# Residue swaps in a nanobody against the Ada DNA repair metal-binding domain-containing protein

Target, the Ada DNA repair metal-binding domain-containing protein from Alphaproteobacteria: MHLDDDRLYAGLLERDAVLAGAALVCVTSTGIFCRLTCPARKPKRENCRFEPSVEACVAAGFRACKRCHPEGWQAGAQIFSPLAGSGSASASNP

Starting binder, a nanobody numbered sequentially along its chain: DVQLQESGGGLVQAGGSLRLSCAASGSTSSINFRGWWRQAPGKEREFVARINKDGDIDLADSVKGRFTISIDSAENTLALQMNRLKPEDTAVYYCFAYTSGPYWGQGTQVTVSS

A model of the two together, with the target as the first chain:
């Protein structure tokens, strides 16, 4: 299951705790990455990139927000439907 | 495409100063922010400084009061003035720029001897 960026942005605007495990938001105007539940001001949609991990955000040159402390964030949203839409997809490891 | 070329690294005694430069070329008008990261042996890459398109500056707490970031927009050159250097500042310093994705320089070694 893949959430699109518009759904993630709606979750950011609402500080949706259910979506908090789905992604981090990288704010391209400031170079900071945040949890979706961050209390800071909400960036414009055009300044948001959503990334699946802290490592992806750091590799792209974003630094951790000092308000929401996303350094320890771990993905959790994929548990909702790990393989629900892909019964025909191979579950074997590579 | 953005190309980044760093200069100014070297060896300096503790208490000394260095100025790093990073020349940017290519599609430089699309850069949203640029800055400096560093990586010491055996440690993760660490944020140092950033300046965004609007001129807003962010500095790591460990360098505030000692390092200054600036940009010469006419020459597309990013600078990092490093004063009161400490052995703990020893690292490879990477210039970076963000457009629709990241661009990194090759890194320049800064070594601060005690």
């Amino acid at each position: 299951m893949h959430l699109d960026d518009d759904r993630l942005y709606a979750g950011l605007l609402e500080r949706d705790a259910v979506l908090a495990g789905a992604a981090l938001v990288c704010v391209t105007s400031t170079g900071i990455f945040c949890r979706l539940t961050c209390p800071a001001r909400k960036p414009k949609r055009e300044n948001c990139r959503f990334e699946p991990s802290v490592e992806a955000c750091v590799a792209a040159g974003f630094r951790a927000c000092k308000r929401c402390h996303p350094e320890g964030w771990q993905a959790g949203a994929q548990i909702f439907s790990p393989l629900a839409g892909s019964g025909s997809a191979s579950a074997s490891n590579p | 495409d953005v190309q980044l070329q760093e200069s100014g690294g070297g060896l300096v005694q503790a208490g000394g100063s260095l100025r790093l430069s990073c020349a940017a070329s290519g599609s430089t008008s699309s850069i949203n922010f640029r800055g400096w990261w560093r990586q010491a042996p055996g440690k993760e890459r660490e944020f140092v400084a950033r300046i965004n398109k609007d001129g807003d500056i962010d500095l790591a707490d460990s360098v505030k009061g000692r390092f200054t970031i600036s940009i010469d927009s006419a020459e597309n050159t990013l600078a990092l003035q490093m004063n009161r250097l400490k052995p703990e500042d020893t690292a490879v310093y990477y210039c970076f720029a963000y457009t629709s994705g990241p661009y990194w320089g090759q890194g320049t070694q800064v070594t601060v001897s005690s």

All structures and binding effects described here are computed predictions; none has been measured.

## Phe96Ile

The first variant changes one residue in CDR3 of the starting binder, which serves as the first parent sequence. Phe96 rests against the target's Gly61. Set against the parent sequence, Phe96Ile is predicted to outperform it, and the swap is carried forward.

Ile96 keeps the contact with Gly61. Elsewhere, the binder's Arg50 loses its contact with the target's Gly31. A compact aliphatic side chain may simply be enough beside a glycine, but the contacts alone do not account for the gain.

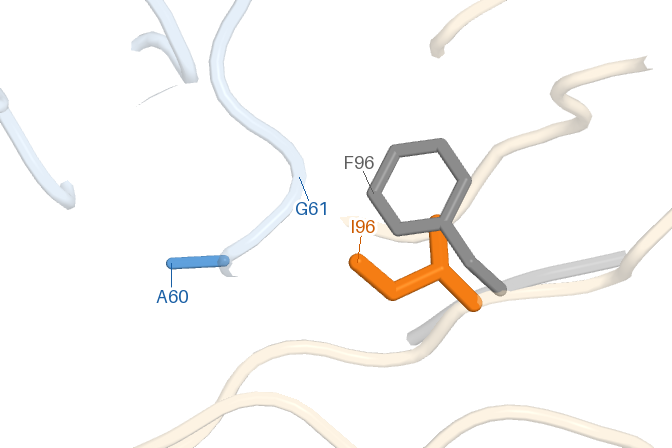
Close-up of Phe96Ile near the target's Ala60 and Gly61, with the old side chain in gray, the new one in orange and the target's residues in blue. Dashes in these pictures mark polar contacts in a single prediction; some don't hold up in repeat predictions, and the text doesn't count them.

## Asn32Asp, Phe33Trp and Arg50Glu

This variant combines two CDR1 swaps with one in CDR2. In the parent sequence, Asn32 has only a marginal contact with the target's Thr28, while Phe33 lies against Gly31, Gly61 and Phe62. Arg50 uses its side chain to hydrogen-bond to the backbone of Thr30 and also touches that residue, but it sits close to another positive charge, the target's Arg63.

The triple variant is predicted to associate with the target less readily than the parent sequence, which stays in place. The modelled binder shifts on the target. Glu50 now forms a salt bridge with Arg63, Trp33 moves to Thr30 and Arg63, and Asp32 grazes Ser29. Binder residue Arg45 gains a hydrogen bond to the backbone of Ala59, and Tyr98 gains contacts with Thr30 and Gly31. In exchange, Tyr98 leaves Phe62, Ile96 leaves Gly61 and Pro102 leaves Ala60. The new charge pairing probably does not repay these losses, though the three swaps cannot be judged separately.

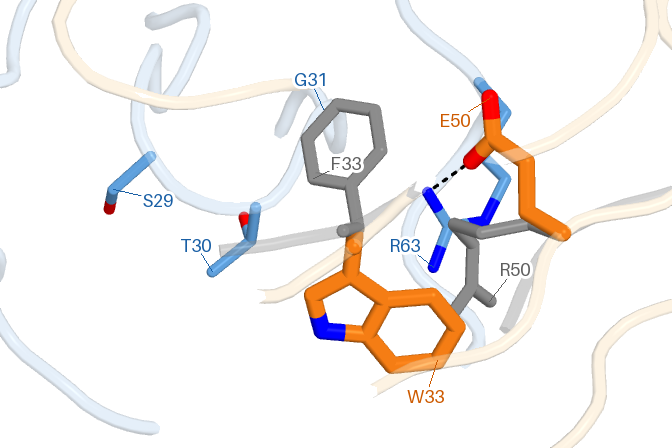
Close-up of Phe33Trp and Arg50Glu near the target's Ser29, Thr30, Gly31 and Arg63, with the old binder laid onto the new pose.

## Arg50Asn

Position 50 in CDR2 is now changed alone. Arg50 hydrogen-bonds to the backbone of the target's Thr30 and touches the same residue, with the like-charged Arg63 nearby. The expectation is that Arg50Asn strengthens binding, and the swap joins the parent sequence.

The shorter Asn50 retains the side-chain hydrogen bond to the Thr30 backbone but gives up the other contact with Thr30. It also carries no charge, so relief from repulsion by Arg63 is a likely reason for the gain.

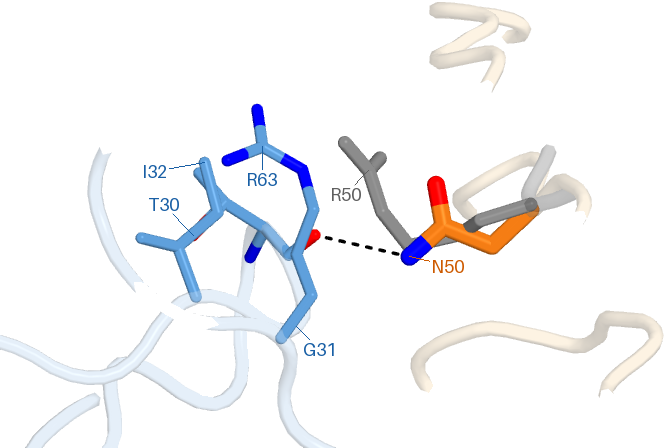
Close-up of Arg50Asn near the target's Thr30, Gly31, Ile32 and Arg63.

## Phe33Val, Asn52Pro and Leu59Ile

One CDR1 swap is paired with two in CDR2. Phe33 covers the target's Thr28, Gly31 and Phe62. The Asn52 side chain hydrogen-bonds to the backbone of Ser29, and Leu59 lies at the edge of contact with Lys66.

Together, the swaps are predicted to compromise affinity for the target severely, and the parent sequence is unchanged. Val33 reaches only Thr30, while Pro52 and Ile59 have no lasting contact. The binder's Asn50 also loses its hydrogen bond to Thr30, and Asp61 loses its salt bridge with Lys66. Tyr98 exchanges Thr28 for Gly31 and a hydrogen bond to the Gly61 backbone, while the binder's Glu44 comes near the target's like-charged Glu55. Valine offers less surface than phenylalanine, and proline cannot replace asparagine's side-chain hydrogen bond. Either change could contribute, but their shares remain unknown.

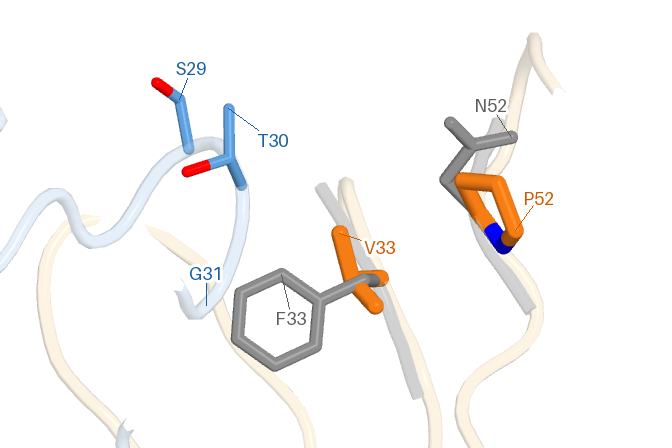
Close-up of Phe33Val and Asn52Pro near the target's Ser29, Thr30 and Gly31, with the old binder laid onto the new pose.

## Ser100Asp, Gly101Tyr and Pro102Val

Three neighboring CDR3 residues change together. Ser100 and Gly101 each make a faint contact with the target's Arg49, and Pro102 sits against Ala60. Predicted engagement of the target by this variant wanes, so the parent sequence stands.

Asp100 still makes no more than a faint contact with Arg49, despite its opposite charge. Tyr101 finds no steady partner, and Val102 preserves the contact with Ala60. The binder's Trp104 loses its contact with Gly61. The bulk of tyrosine in place of glycine may disturb the loop, but the combination does not isolate that effect.

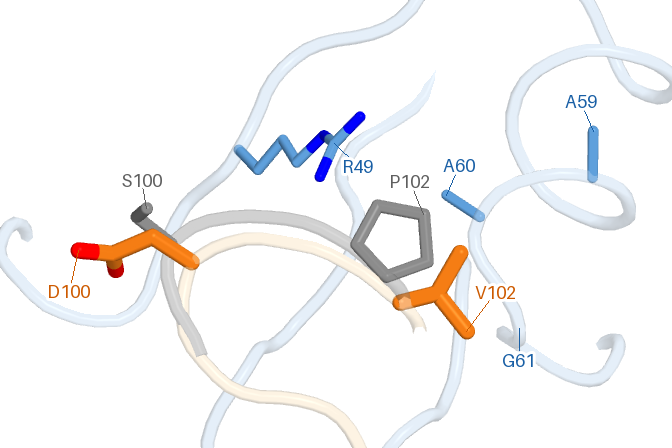
Close-up of Ser100Asp and Pro102Val near the target's Arg49, Ala59, Ala60 and Gly61.

## Leu59Asn

Leu59, in CDR2, has only a slight contact with the target's Lys66. The binder with Leu59Asn should, by prediction, bind the target about as avidly as the parent sequence, which is kept without the swap.

Asn59 gains a hydrogen bond to Lys66 through its backbone. Since this bond does not use the new side chain, and the predicted effect is nearly nil, the side chain at this position probably matters little for these two residues.

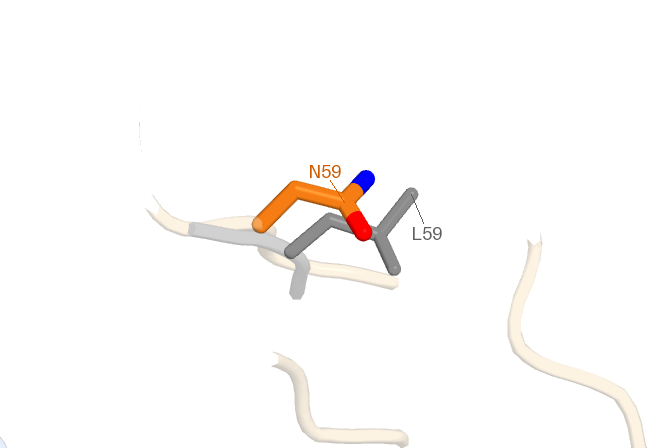
Close-up of Leu59Asn, with no target residue close enough to be drawn.

## Asp58Arg

Asp58, also in CDR2, touches the target's Arg63 and forms a salt bridge with it. Against the parent sequence, Asp58Arg is predicted to underperform by a wide margin, and it is not kept.

The model finds no dependable placement for the variant, so no new contacts can be assigned. The swap replaces an attractive charge pairing with two positive charges, and repulsion is the likely cause of the loss.

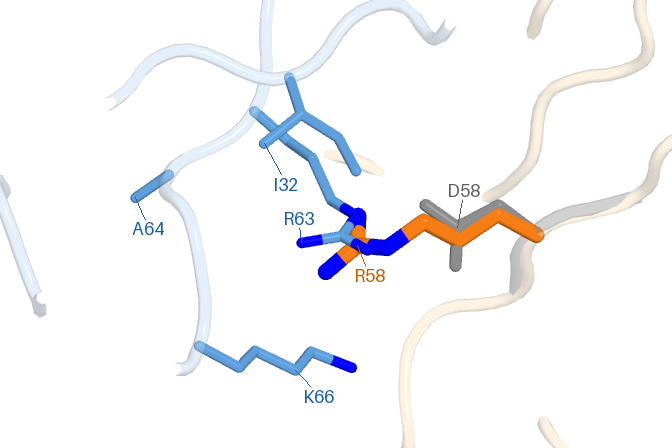
Close-up of Asp58Arg near the target's Ile32, Arg63, Ala64 and Lys66, with the variant laid onto the earlier design's pose.

## Phe33Ala, Ser100Thr and Gly101Pro

This variant joins a CDR1 swap to two in CDR3. Phe33 covers the target's Thr28, Gly31 and Phe62, while Ser100 and Gly101 only skim Arg49. The combination is predicted to associate less readily than the parent sequence, which remains the reference.

Ala33 keeps only weak contacts with Thr28 and Ser29. Thr100 shifts to a glancing contact with Thr28, and Pro101 stays near Arg49. Other binder residues lose ground: Trp37 leaves Val58, Asn52 loses its hydrogen bond to the Ser29 backbone, and Asp61 loses its salt bridge with Lys66. Tyr98 gains contacts with Gly31 and Gly61, including a hydrogen bond to the latter's backbone. The loss of phenylalanine's large nonpolar surface is a plausible factor, though not an isolated one.

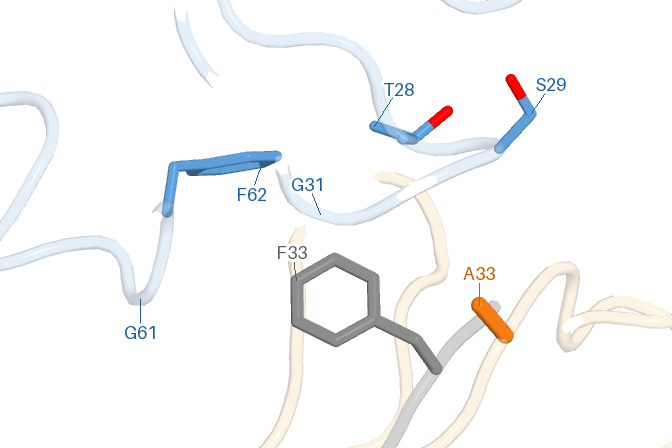
Close-up of Phe33Ala near the target's Thr28, Ser29, Gly31, Gly61 and Phe62.

## Asn52Ser, Gly101Glu and Pro102Arg

A CDR2 swap accompanies two in CDR3. The Asn52 side chain hydrogen-bonds to the backbone of the target's Ser29, Gly101 has a minor contact with Arg49, and Pro102 rests against Ala60. The expectation is that this set weakens binding greatly, and the parent sequence carries on unaltered.

No trustworthy arrangement of the complex emerges, so the fate of each contact is unknown. Placing a large, charged arginine where proline met the small, nonpolar Ala60 may be unfavorable, but the other two swaps could be equally responsible.

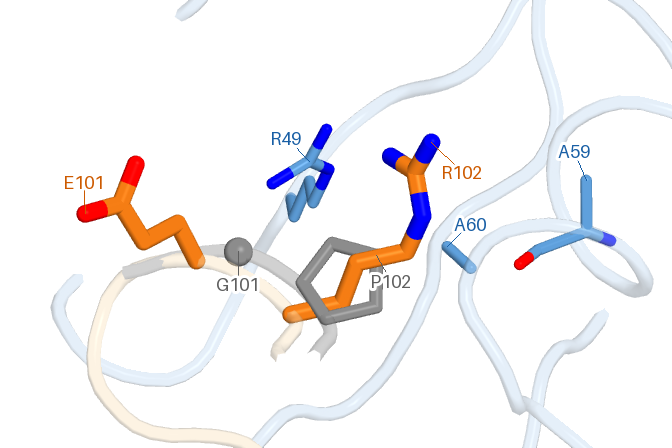
Close-up of Gly101Glu and Pro102Arg near the target's Arg49, Ala59 and Ala60.

## Gly101Pro

Here the CDR3 swap at position 101 stands alone. Gly101 makes only a faint contact with the target's Arg49. The Gly101Pro mutation is predicted to compromise affinity for the target severely, and glycine is retained.

The modelled complex is too uncertain to give new contacts. Proline is far less flexible than glycine, which may hinder the loop. The contacts do not explain why the same swap, combined with Phe33Ala and Ser100Thr, gives a smaller predicted loss and a readable interface.

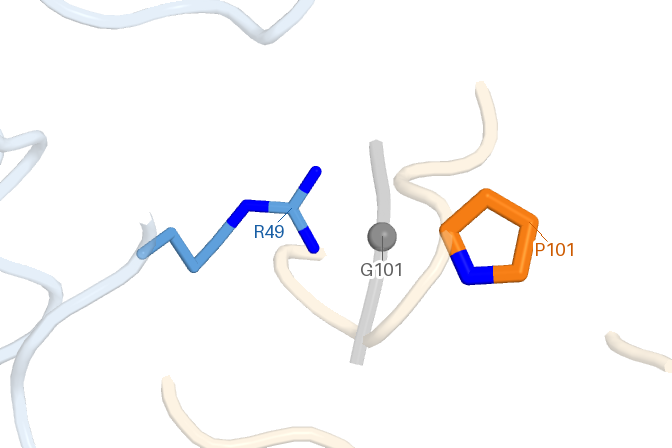
Close-up of Gly101Pro near the target's Arg49.

## Asn32Gln, Ile57Leu and Ser100Gly

This variant makes one swap in each CDR. Asn32 barely meets the target's Thr28, Ile57 has no steady contact with the target, and Ser100 lies at the margin of contact with Arg49. Predicted engagement of the target by the variant intensifies, and all three swaps enter the parent sequence.

Gln32 now hydrogen-bonds to Thr28 and rests against it. Gly100 forms a hydrogen bond to Arg49 through its backbone, while Leu57 remains without a target contact. Glutamine's longer polar side chain may explain the stronger contact with Thr28, but the gain belongs to the set as a whole.

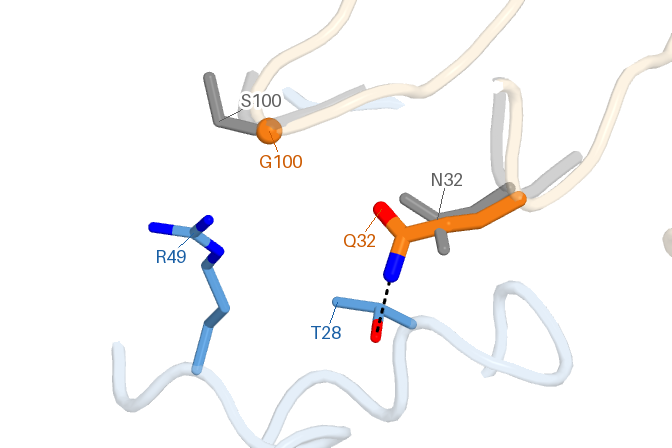
Close-up of Asn32Gln and Ser100Gly near the target's Thr28 and Arg49.

## Pro102Phe

Pro102, in CDR3, sits against the target's Ala60. The binder with Pro102Phe should, by prediction, bind far less avidly than the parent sequence, so proline stays.

The model cannot place this variant reliably, and its contacts remain unknown. Phenylalanine is nonpolar like proline but much bulkier, so size is a more likely problem than polarity.

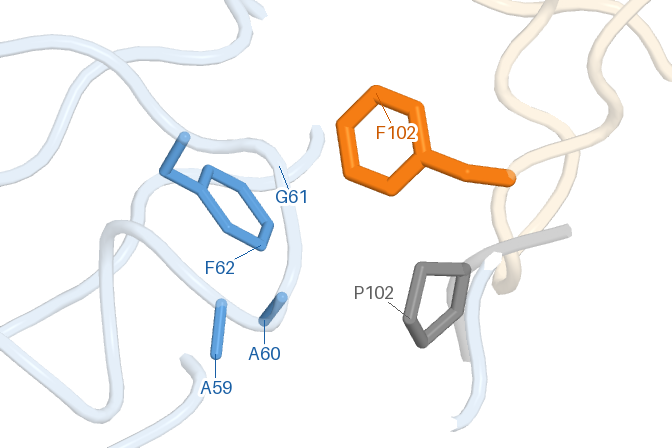
Close-up of Pro102Phe near the target's Ala59, Ala60, Gly61 and Phe62.

## Asp58Tyr, Leu59Gln and Tyr98Leu

Two CDR2 swaps are joined by one in CDR3. Asp58 forms a salt bridge with the target's Arg63, and Leu59 only grazes Lys66. Tyr98 lies against Thr28 and Phe62 and hydrogen-bonds to Arg49. Compared with the parent sequence, the set is predicted to underperform it badly, and none of the swaps is kept.

Again, no reliable interface can be read. Tyrosine lacks the negative charge that aspartate presents to Arg63, and leucine lacks both the aromatic ring and the hydroxyl group of Tyr98. Either loss could matter, but the variant does not separate them.

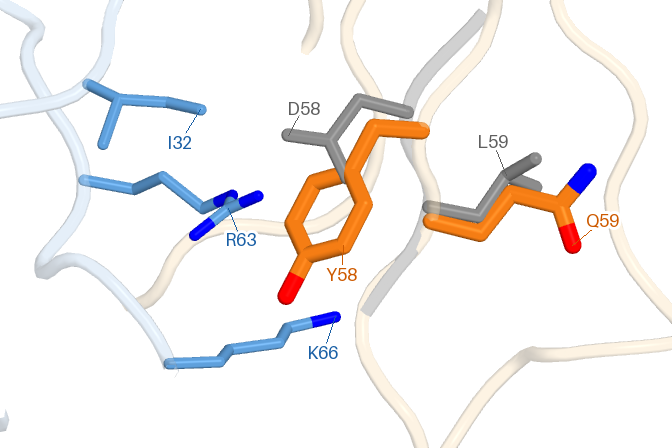
Close-up of Asp58Tyr and Leu59Gln near the target's Ile32, Arg63 and Lys66, with the variant laid onto the earlier design's pose.

## Gly100Arg

Gly100, in CDR3, hydrogen-bonds to the target's Arg49 through its backbone. The Gly100Arg variant is predicted to associate about as readily as the parent sequence, which continues with glycine.

Arg100 loses the hydrogen bond and only skims Arg49. This near-neutral result suggests that the backbone bond contributes little, or that its loss is offset in a way the contacts do not show.

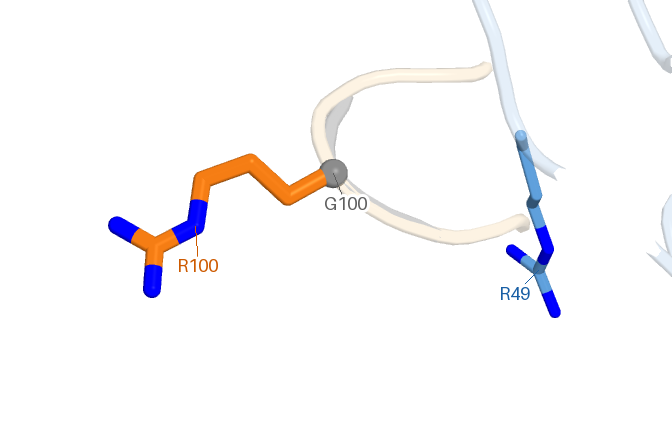
Close-up of Gly100Arg near the target's Arg49.

## Phe33Leu, Tyr98Phe and Gly100Lys

One CDR1 swap is combined with two in CDR3. Phe33 covers the target's Thr28, Gly31, Gly61 and Phe62. Tyr98 touches Thr28 and Phe62 and hydrogen-bonds to Arg49, which also receives a backbone hydrogen bond from Gly100. The expectation is that the set weakens binding greatly, leaving the parent sequence as it was.

Leu33 moves to Ser29 and Thr30. Phe98 keeps Thr28 and Phe62 and adds Gly61, but loses the hydrogen bond to Arg49, and Lys100 has only faint contacts with Thr28 and Arg49. The binder's Gln32 and Trp104 lose their hydrogen bonds to Thr28 and the Ala59 backbone, while Trp37 leaves Arg63. Without its hydroxyl group, residue 98 cannot make the same polar contact, a possible but unisolated cause.

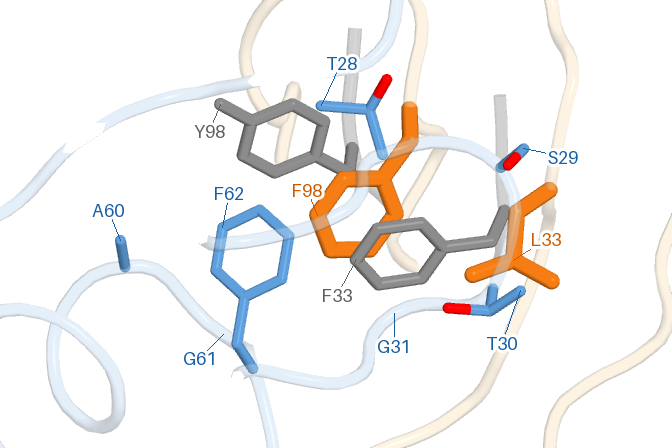
Close-up of Phe33Leu and Tyr98Phe near the target's Thr28, Ser29, Thr30, Gly31, Ala60, Gly61 and Phe62.

## Tyr98His

Position 98 in CDR3 is now tested alone. Tyr98 lies against the target's Thr28 and Phe62 and hydrogen-bonds to Arg49. The Tyr98His mutation is predicted to compromise affinity for the target, and tyrosine is kept.

His98 retains the hydrogen bond to Arg49 and the contact with Phe62 but loses Thr28. Its smaller ring probably covers less of the target.

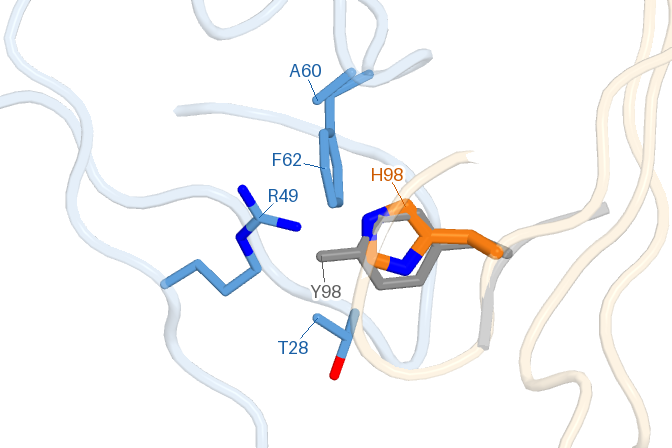
Close-up of Tyr98His near the target's Thr28, Arg49, Ala60 and Phe62.

## The best sequence

The best predicted binder is the parent sequence that emerges from Asn32Gln, Ile57Leu and Ser100Gly, which also carries Phe96Ile and Arg50Asn. It is predicted to bind far better than the starting binder.

Final binder: DVQLQESGGGLVQAGGSLRLSCAASGSTSSIQFRGWWRQAPGKEREFVANINKDGDLDLADSVKGRFTISIDSAENTLALQMNRLKPEDTAVYYCIAYTGGPYWGQGTQVTVSS

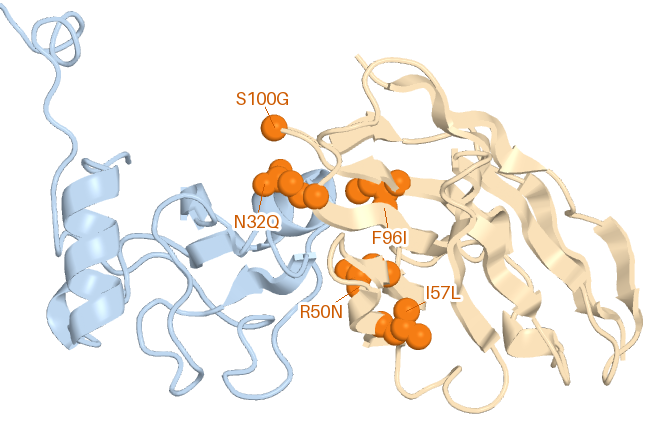
The whole final complex, with the target in pale blue, the binder in pale orange and the side chains that differ from the start as orange spheres.

## What this target wants from a binder

The predictions favor a broad aromatic residue at binder position 33, where phenylalanine covers the target's Thr28, Gly31, Gly61 and Phe62. Tryptophan, valine, alanine and leucine all appear in weaker variants, though always with other swaps. Position 98 favors tyrosine, which combines an aromatic surface with a hydrogen bond to Arg49. Histidine alone is weaker there, and leucine and phenylalanine occur only in poor combinations.

Charge matters around the target's Arg63. Asp58 suits it, whereas arginine at 58 is strongly disfavored. At position 50, neutral asparagine is preferred to arginine and still reaches the Thr30 backbone. A negative charge there can pair with Arg63, but it was tried only within a weaker set.

Near Ala60, position 102 favors compact proline and disfavors phenylalanine; valine keeps the contact, but within a weaker combination. Glycine is the safer choice at 101, where proline alone is harmful. Asn52 is worth keeping for its side-chain hydrogen bond to the Ser29 backbone, although its replacements were never tested alone.

Isoleucine is favored over phenylalanine at 96. Gln32 makes a promising contact with Thr28, but its separate value is unproven. Positions 59 and 100 tolerate at least one change each, Leu59Asn and Gly100Arg, with little predicted effect. Overall, the predictions favor aromatic cover, a well-placed negative charge and compact CDR3 residues, and they caution against extra positive charge near Arg63 or bulk near Ala60.